# Designing a minibinder against a Sbal_3080 family lipoprotein

The target is a Sbal_3080 family lipoprotein from Pseudomonadota.

Target sequence: MVKSICIENNPKVKIDRFQETLINRIESYHIQTQVFNAPFKPNICEFTLNYDATEDYETVFFISDMTLKLYNRAGQRIGLSEYHIYRGGGLDLTKYQGNDVKINQVVDGLLNSGKK

Starting binder sequence: GPSPFANDPDLKKHLEKLGDVEGYTPEQREAYEKFRRNFKENAGKTSDEDFARDFRKLIAELLGNALSEAQLEALTEAALKDKADREAELRAQ

Predicted structure:
């Protein structure tokens, strides 16, 4: 049972309110979070989350790619959740979903596969 | 490159509604799914002019008259880029 997650800050992700939204959704699962900067991972961290995300432009900014990876203390990846929009993929209008919606869906895919 | 509306909060809000596929009525879902099937199968056989007309009809079904003409034109140009990408995919097959 995951009760606490240490989140490695990724300064390359500059999407508006991304980390805040990510944290809020994880904490909605009653999981405590703390943010750290590599390489200084606290020894208390039983689980570590790595995140990455990219925006694209067509008409407005939208998240085009997002990845969450969850690791245990031994460094084994125990969780993976991804979001990706394929270019030309049938004009999928879900690309315009709000950033909060997408972030929440990817967190849910990592922490609660039944919520999808 | 970024559209002139990239930071337009009203357009962002309308497009978020467009992206709420789970909230479509049965008529809206049918129009959307029919348009997507035709796009995937026939992008290379459809003129840009016919595609743009059909896309605008879809947007009217999904959003009514919520977009200004300039906003609708920007969205249509983005859809035409998706069409060009689909044409390139089909040629590579």

Every structure described here is a computed model, and every binding outcome is a prediction drawn from those models rather than a measurement.

## Round 1: D82E/R86Y

What happens when the binder's fourth helix takes the replacements D82E/R86Y? The pair is predicted to improve binding, and this design becomes the reference for the next round.

Binder D82 already forms a salt bridge with target K95 and rests against L91, despite the like charge of target E58 nearby. Glutamate, one carbon longer, keeps all of this and adds a hydrogen bond to the L91 backbone. At binder position 86, arginine only grazes target G88, whereas tyrosine lies against G89. Glycines leave the backbone exposed, which may suit a flat ring. Binder F55 loses contact with L91, but the balance is favorable, and either replacement could be responsible.

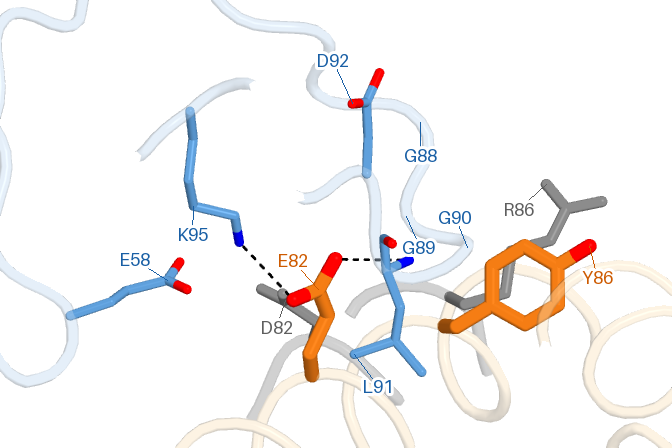
D82E/R86Y near target E58, G89, L91 and K95, with old side chains in gray, new ones in orange and target residues in blue. Here and below, any dashes link polar atoms that lie close in one sampled model; some don't hold up in repeat predictions, and the text doesn't count them.

## Round 2: Y24D/A79V

How does the binder fare with Y24D in a loop and A79V in helix 4? Binding is predicted to be severely impaired, so the reference stands.

Valine turns alanine's faint touch on target L91 into real packing, while aspartate gives up tyrosine's marginal contact with target L93. These small shifts do not explain so large a drop. Losing the ring might unsettle the loop, or branched valine might fit poorly in the helix.

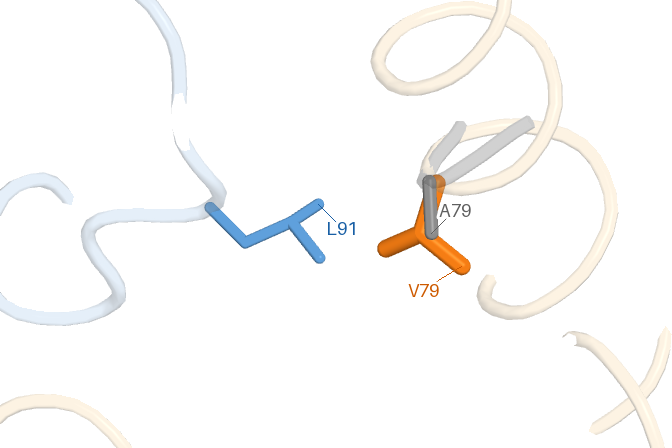
A79V beside target L91.

## Round 3: L11K/E82D

Suppose helix 1 takes L11K while E82D restores the original aspartate: what follows? This is expected to hurt badly, and neither replacement is kept.

Binder L11 sits against target V60, but lysine finds no steady partner. Neighboring binder K12 also loses its hold on V60 and its hydrogen bond to the backbone of target F61. D82 retains the salt bridge to target K95 but loses both the packing and the hydrogen bond with L91. A charge at position 11 plausibly disrupts a nonpolar patch, though the shorter acid may share the blame.

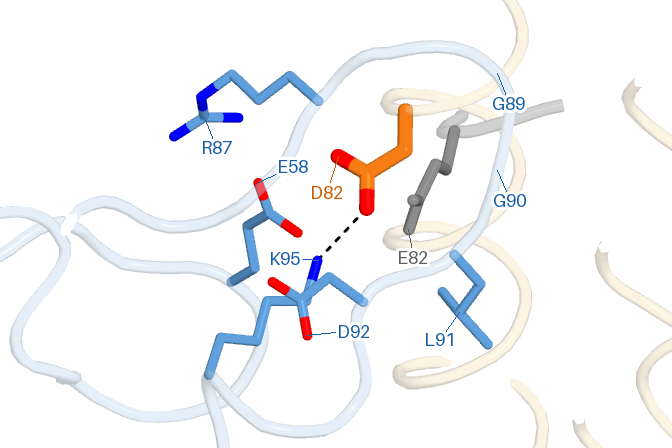
E82D among target E58, L91 and K95.

## Round 4: G23S/E82D

What if E82D is paired with the loop replacement G23S? The prediction is that binding is impaired, leaving the reference unchanged.

Neither glycine nor serine at binder position 23 makes steady contact with the target. D82 still meets target K95 and L91, but lacks the hydrogen bond to the L91 backbone. Binder R36 picks up that backbone, and binder F55 gains contact with L91 as F39 loses it. The acid's shorter reach is a reasonable suspect, although serine could also strain a loop that relies on glycine's flexibility.

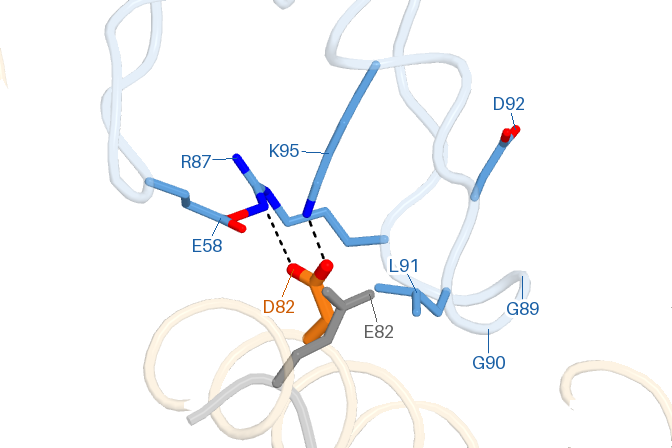
E82D with target E58, G90, L91 and K95 around it.

## Round 5: F51L/L75E

What comes of F51L in helix 3 together with L75E in helix 4? They are expected to hurt greatly and are set aside.

In the reference, binder F51 presses on target L91, and binder L75 on target Y96. The variant cannot be placed reliably on the target, so its contacts are unknown. Shrinking one hydrophobic side chain and charging another could weaken both patches, or the binder's own core.

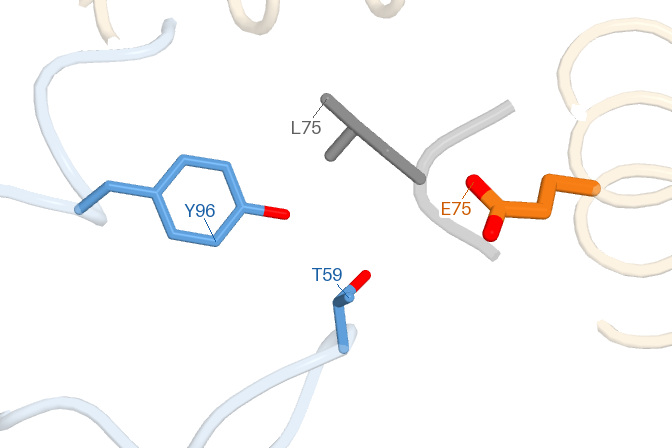
L75E near target T59 and Y96, with the variant laid onto the reference's pose.

## Round 6: A79M/E82D

Where does A79M/E82D, both in helix 4, leave the design? Predicted binding is essentially unchanged, and the reference stays.

Methionine reaches target L91 and Y96, where alanine only brushed L91. D82 keeps its salt bridge to target K95 but lets go of L91, and binder R36 loses contact with target D92. One reading is that the flexible methionine makes up for what the shorter acid surrenders.

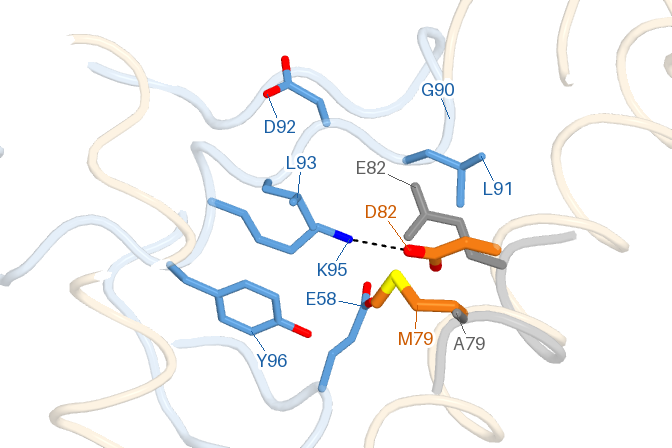
A79M/E82D beside target L91, K95 and Y96.

## Round 7: F5W/E82R

What is the effect of a larger ring near the binder's N-terminus and a reversed charge in helix 4, F5W/E82R? A steep loss of binding is predicted, and both are dropped.

Tryptophan, like phenylalanine, only skims target T59 and V60. R82 forms a salt bridge with target E58 and packs against the target's Y86, G90 and L91, but it now puts a positive charge beside target K95. Binder K12 also loses its contacts with target V60 and F61. Pairing with K95 may matter more than pairing with E58, though tryptophan's part cannot be separated.

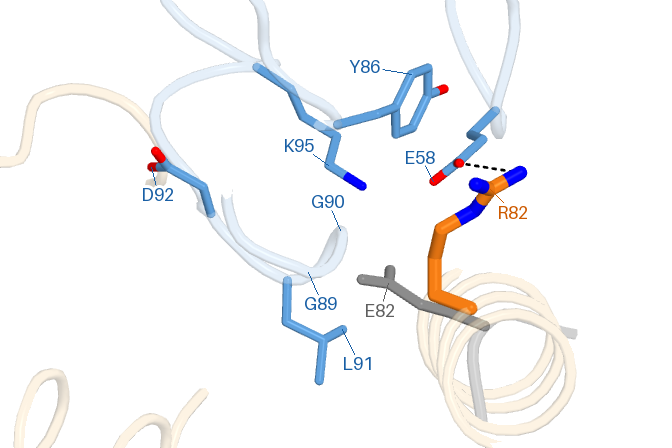
E82R among target E58, Y86, G90, L91 and K95.

## Round 8: Y32W/L75W

How do tryptophans in helices 2 and 4, Y32W/L75W, affect the binder? They are predicted to impair binding heavily, so the reference holds.

Binder Y32 both packs against target L93 and hydrogen-bonds to its backbone, while binder L75 meets target Y96. No trustworthy arrangement of the variant complex emerges. Tryptophan lacks tyrosine's hydroxyl and is much bulkier than leucine, so a lost bond, crowding or both may be involved.

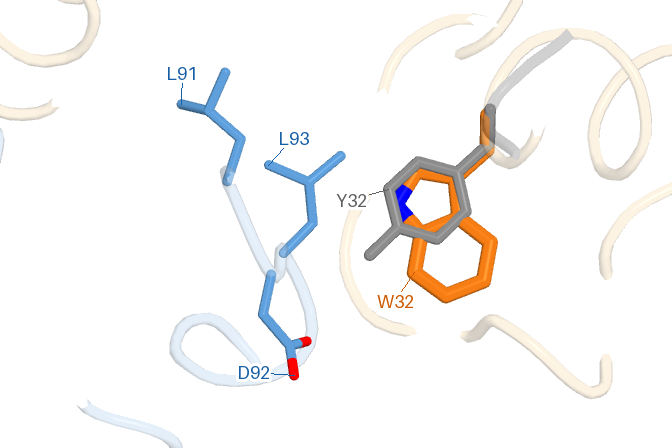
Y32W near target L91, D92 and L93, with the variant superimposed on the reference's pose.

## Round 9: V21S/Y86S

What do serines in a loop and in helix 4, V21S/Y86S, do? They are expected neither to help nor to hurt appreciably, and are not adopted.

Binder V21 packs against target T94, and binder Y86 against target G89. Each serine keeps only a light touch. Both contacts therefore appear dispensable, which hints that E82 contributed more than the tyrosine in round 1.

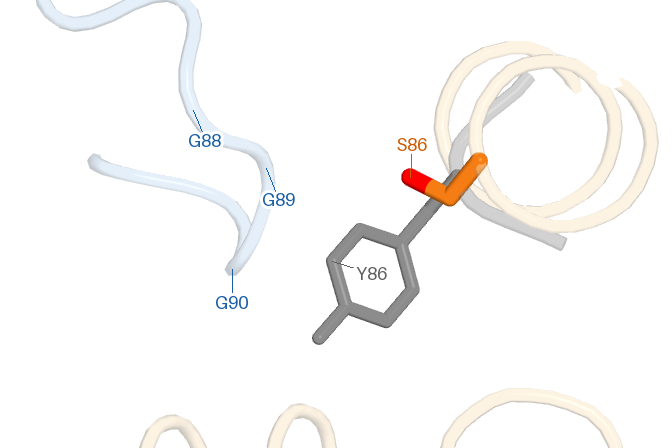
Y86S beside target G88, G89 and G90.

## Round 10: A6V/L15G

What results from A6V in the opening loop and L15G in helix 1? The pair is expected to hurt severely and is discarded.

Binder A6 lies against target Y57, and binder L15 spans target T59, V60 and Y96. The variant's position on the target is too uncertain for its contacts to be read. Glycine removes the bridging side chain and tends to destabilize helices, making it the likelier cause, but valine could also crowd the space that alanine fills.

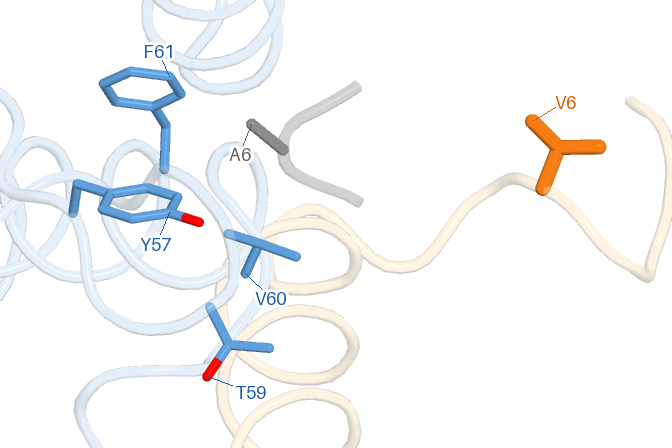
A6V near target Y57, T59, V60 and F61, with the variant placed in the reference's pose.

## Round 11: E61K/E82D

How does E82D fare alongside E61K in the binder's third helix? Together they are predicted to impair binding, and the reference remains.

Binder position 61 has no steady target contact with either charge. D82 keeps target K95 and its packing on L91, yet again loses the backbone hydrogen bond, while binder R36 gains contact with L91. Aspartate has now accompanied three declines and one tie. That pattern favors glutamate, although aspartate is never the only change.

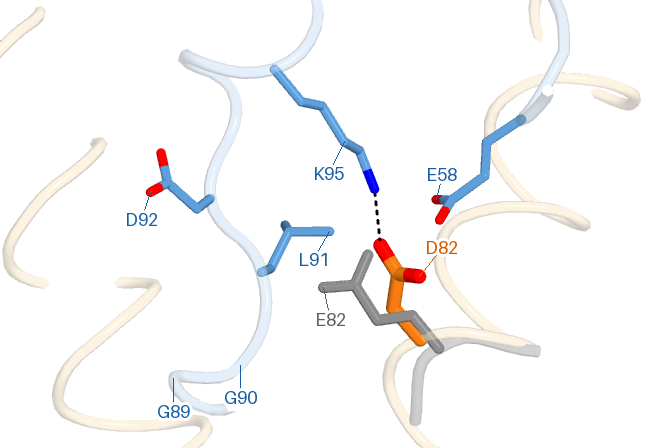
E82D alongside target E58, L91, D92 and K95.

## Round 12: L75F/Y86F

What about two phenylalanines in helix 4, L75F/Y86F? Binding is predicted to stay about level, so neither is carried forward.

Binder F75 keeps leucine's contact with target Y96 and also reaches T59. Binder F86 rests on target G90 instead of G89. Position 75 seems to accept a moderately larger hydrophobic group, and position 86 does not appear to need a hydroxyl.

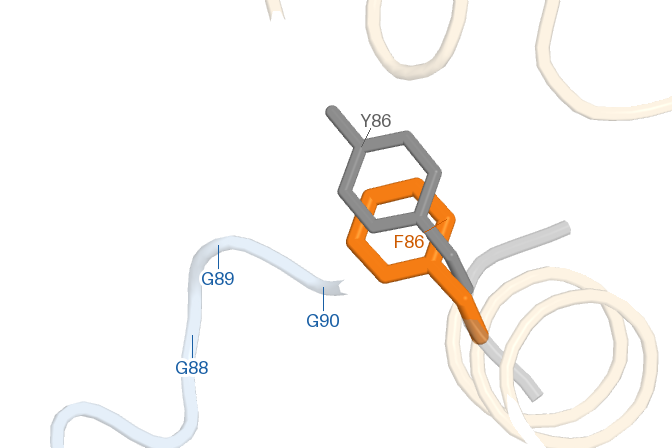
Y86F next to target G88, G89 and G90.

## Round 13: E16Q/L18R

How does the design respond to E16Q/L18R in helix 1? These replacements are expected to hurt a great deal and are left behind.

In the reference, binder E16 touches target G98, and binder L18 packs against target L93. The modelled variant has no dependable binding position. Glutamine preserves glutamate's shape, whereas arginine brings a charge to a leucine-to-leucine contact. L18R is thus the stronger suspect, though it is not tested alone.

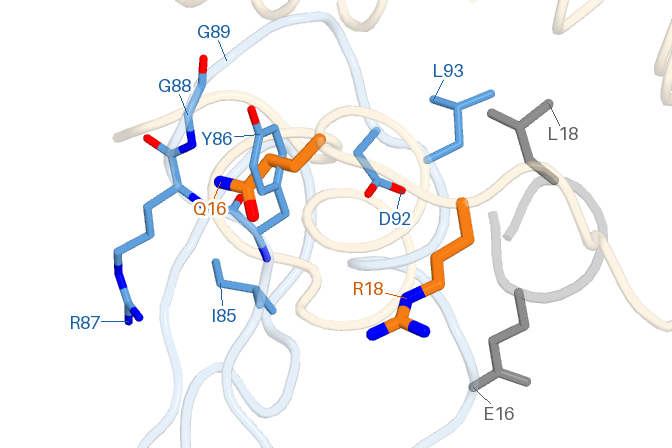
E16Q/L18R with target R87, G88, G89, D92 and L93, the variant overlaid on the reference's pose.

## Round 14: F5L/D48Y

What changes with F5L in the opening loop and D48Y in helix 3? The combination is predicted to impair binding and is not retained.

Leucine keeps phenylalanine's faint contact with target T59 but not with V60. Binder position 48 has no steady target contact before or after, and binder L11 gains packing on T59. The contacts offer no clear explanation for the decline.

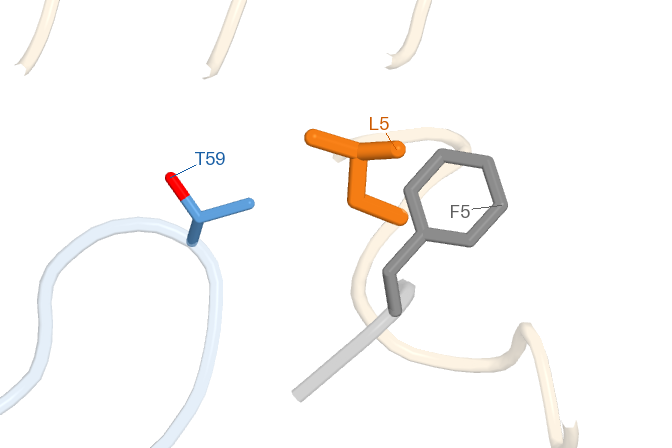
F5L near target T59.

## Round 15: S3N/A74I

What does S3N in the opening loop do when joined by A74I in helix 4? The pair is expected to hurt, so the reference is kept.

Binder S3 hydrogen-bonds to target Y57 through both backbone and side chain. Asparagine trades these bonds for one to the backbone of target T59. Isoleucine, for all its added bulk, grazes T59 just as alanine does. Losing the Y57 bonds may explain the result, suggesting that a small hydroxyl side chain suits this strand.

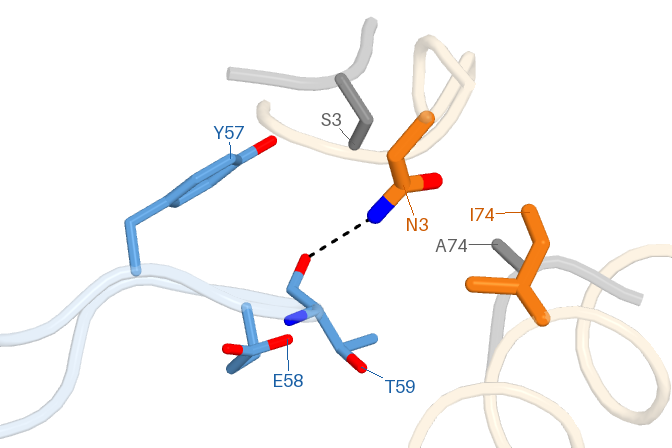
S3N/A74I beside target Y57, E58 and T59.

## Round 16: L11M/Q71M

What happens with two methionines, L11M/Q71M? They are predicted to improve binding, and this design becomes the reference.

Binder M11 keeps leucine's packing on target V60 and extends to T59. Position 71 has no steady target contact with either residue. Elsewhere, binder S3 gains a hydrogen bond to the T59 backbone, and binder A78 settles against target E58. A flexible, uncharged side chain at position 11 may fit this loop well, in contrast to the lysine of round 3, but an indirect contribution from M71 remains possible.

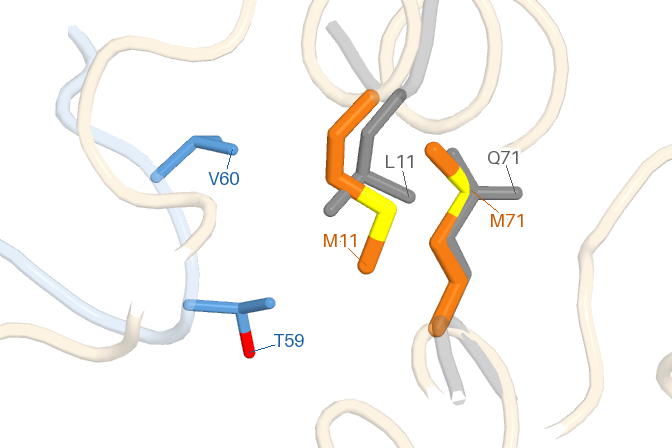
L11M/Q71M with target T59 and V60.

## The final design

The best design overall carries L11M/Q71M/D82E/R86Y, from rounds 1 and 16, and is predicted to bind far better than the starting binder, with a confidently modelled interface.

Final binder sequence: GPSPFANDPDMKKHLEKLGDVEGYTPEQREAYEKFRRNFKENAGKTSDEDFARDFRKLIAELLGNALSEAMLEALTEAALKEKADYEAELRAQ

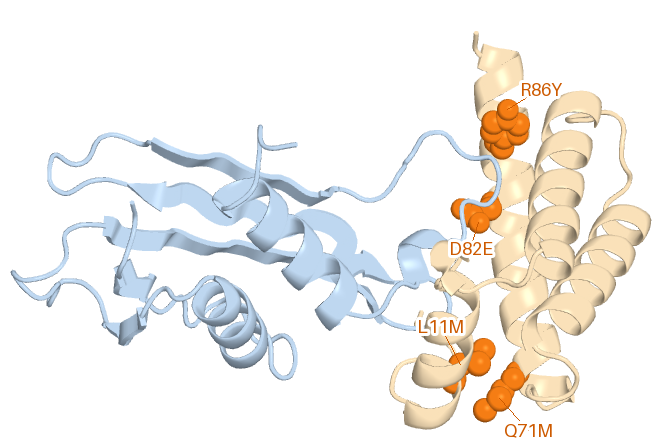
The whole final complex, with the target in pale blue, the binder in pale orange and the side chains that differ from the start as orange spheres.

## What the target wants from a binder

Because the replacements come in pairs, preferences at single positions are inferences. The predictions favor hydrophobic cover over two regions of the target. Around target T59, V60 and Y96, they favor methionine at binder position 11, leucine at 15, and leucine or phenylalanine at 75. Around target L91 and L93, they favor keeping binder L18, Y32, F35, F39 and F51.

Polar contacts frame these patches: binder S3 bonds with target Y57 and T59, binder K12 with the F61 backbone, binder R36 with the G90 backbone, and binder Y32 with the L93 backbone. At binder position 82, the predictions favor glutamate, which pairs with target K95 while reaching L91, even with target E58 close by. Its hydrogen bond to L91 is absent from the final model, so that bond may not be essential. Binder positions 21 and 86 appear tolerant.

The predictions argue against charges at binder positions 11, 18 and 75, glycine at 15, arginine at 82, and tryptophans at 32 and 75 together. They also caution against pursuing extra contacts for their own sake, since several variants gain some and are still predicted to bind less well.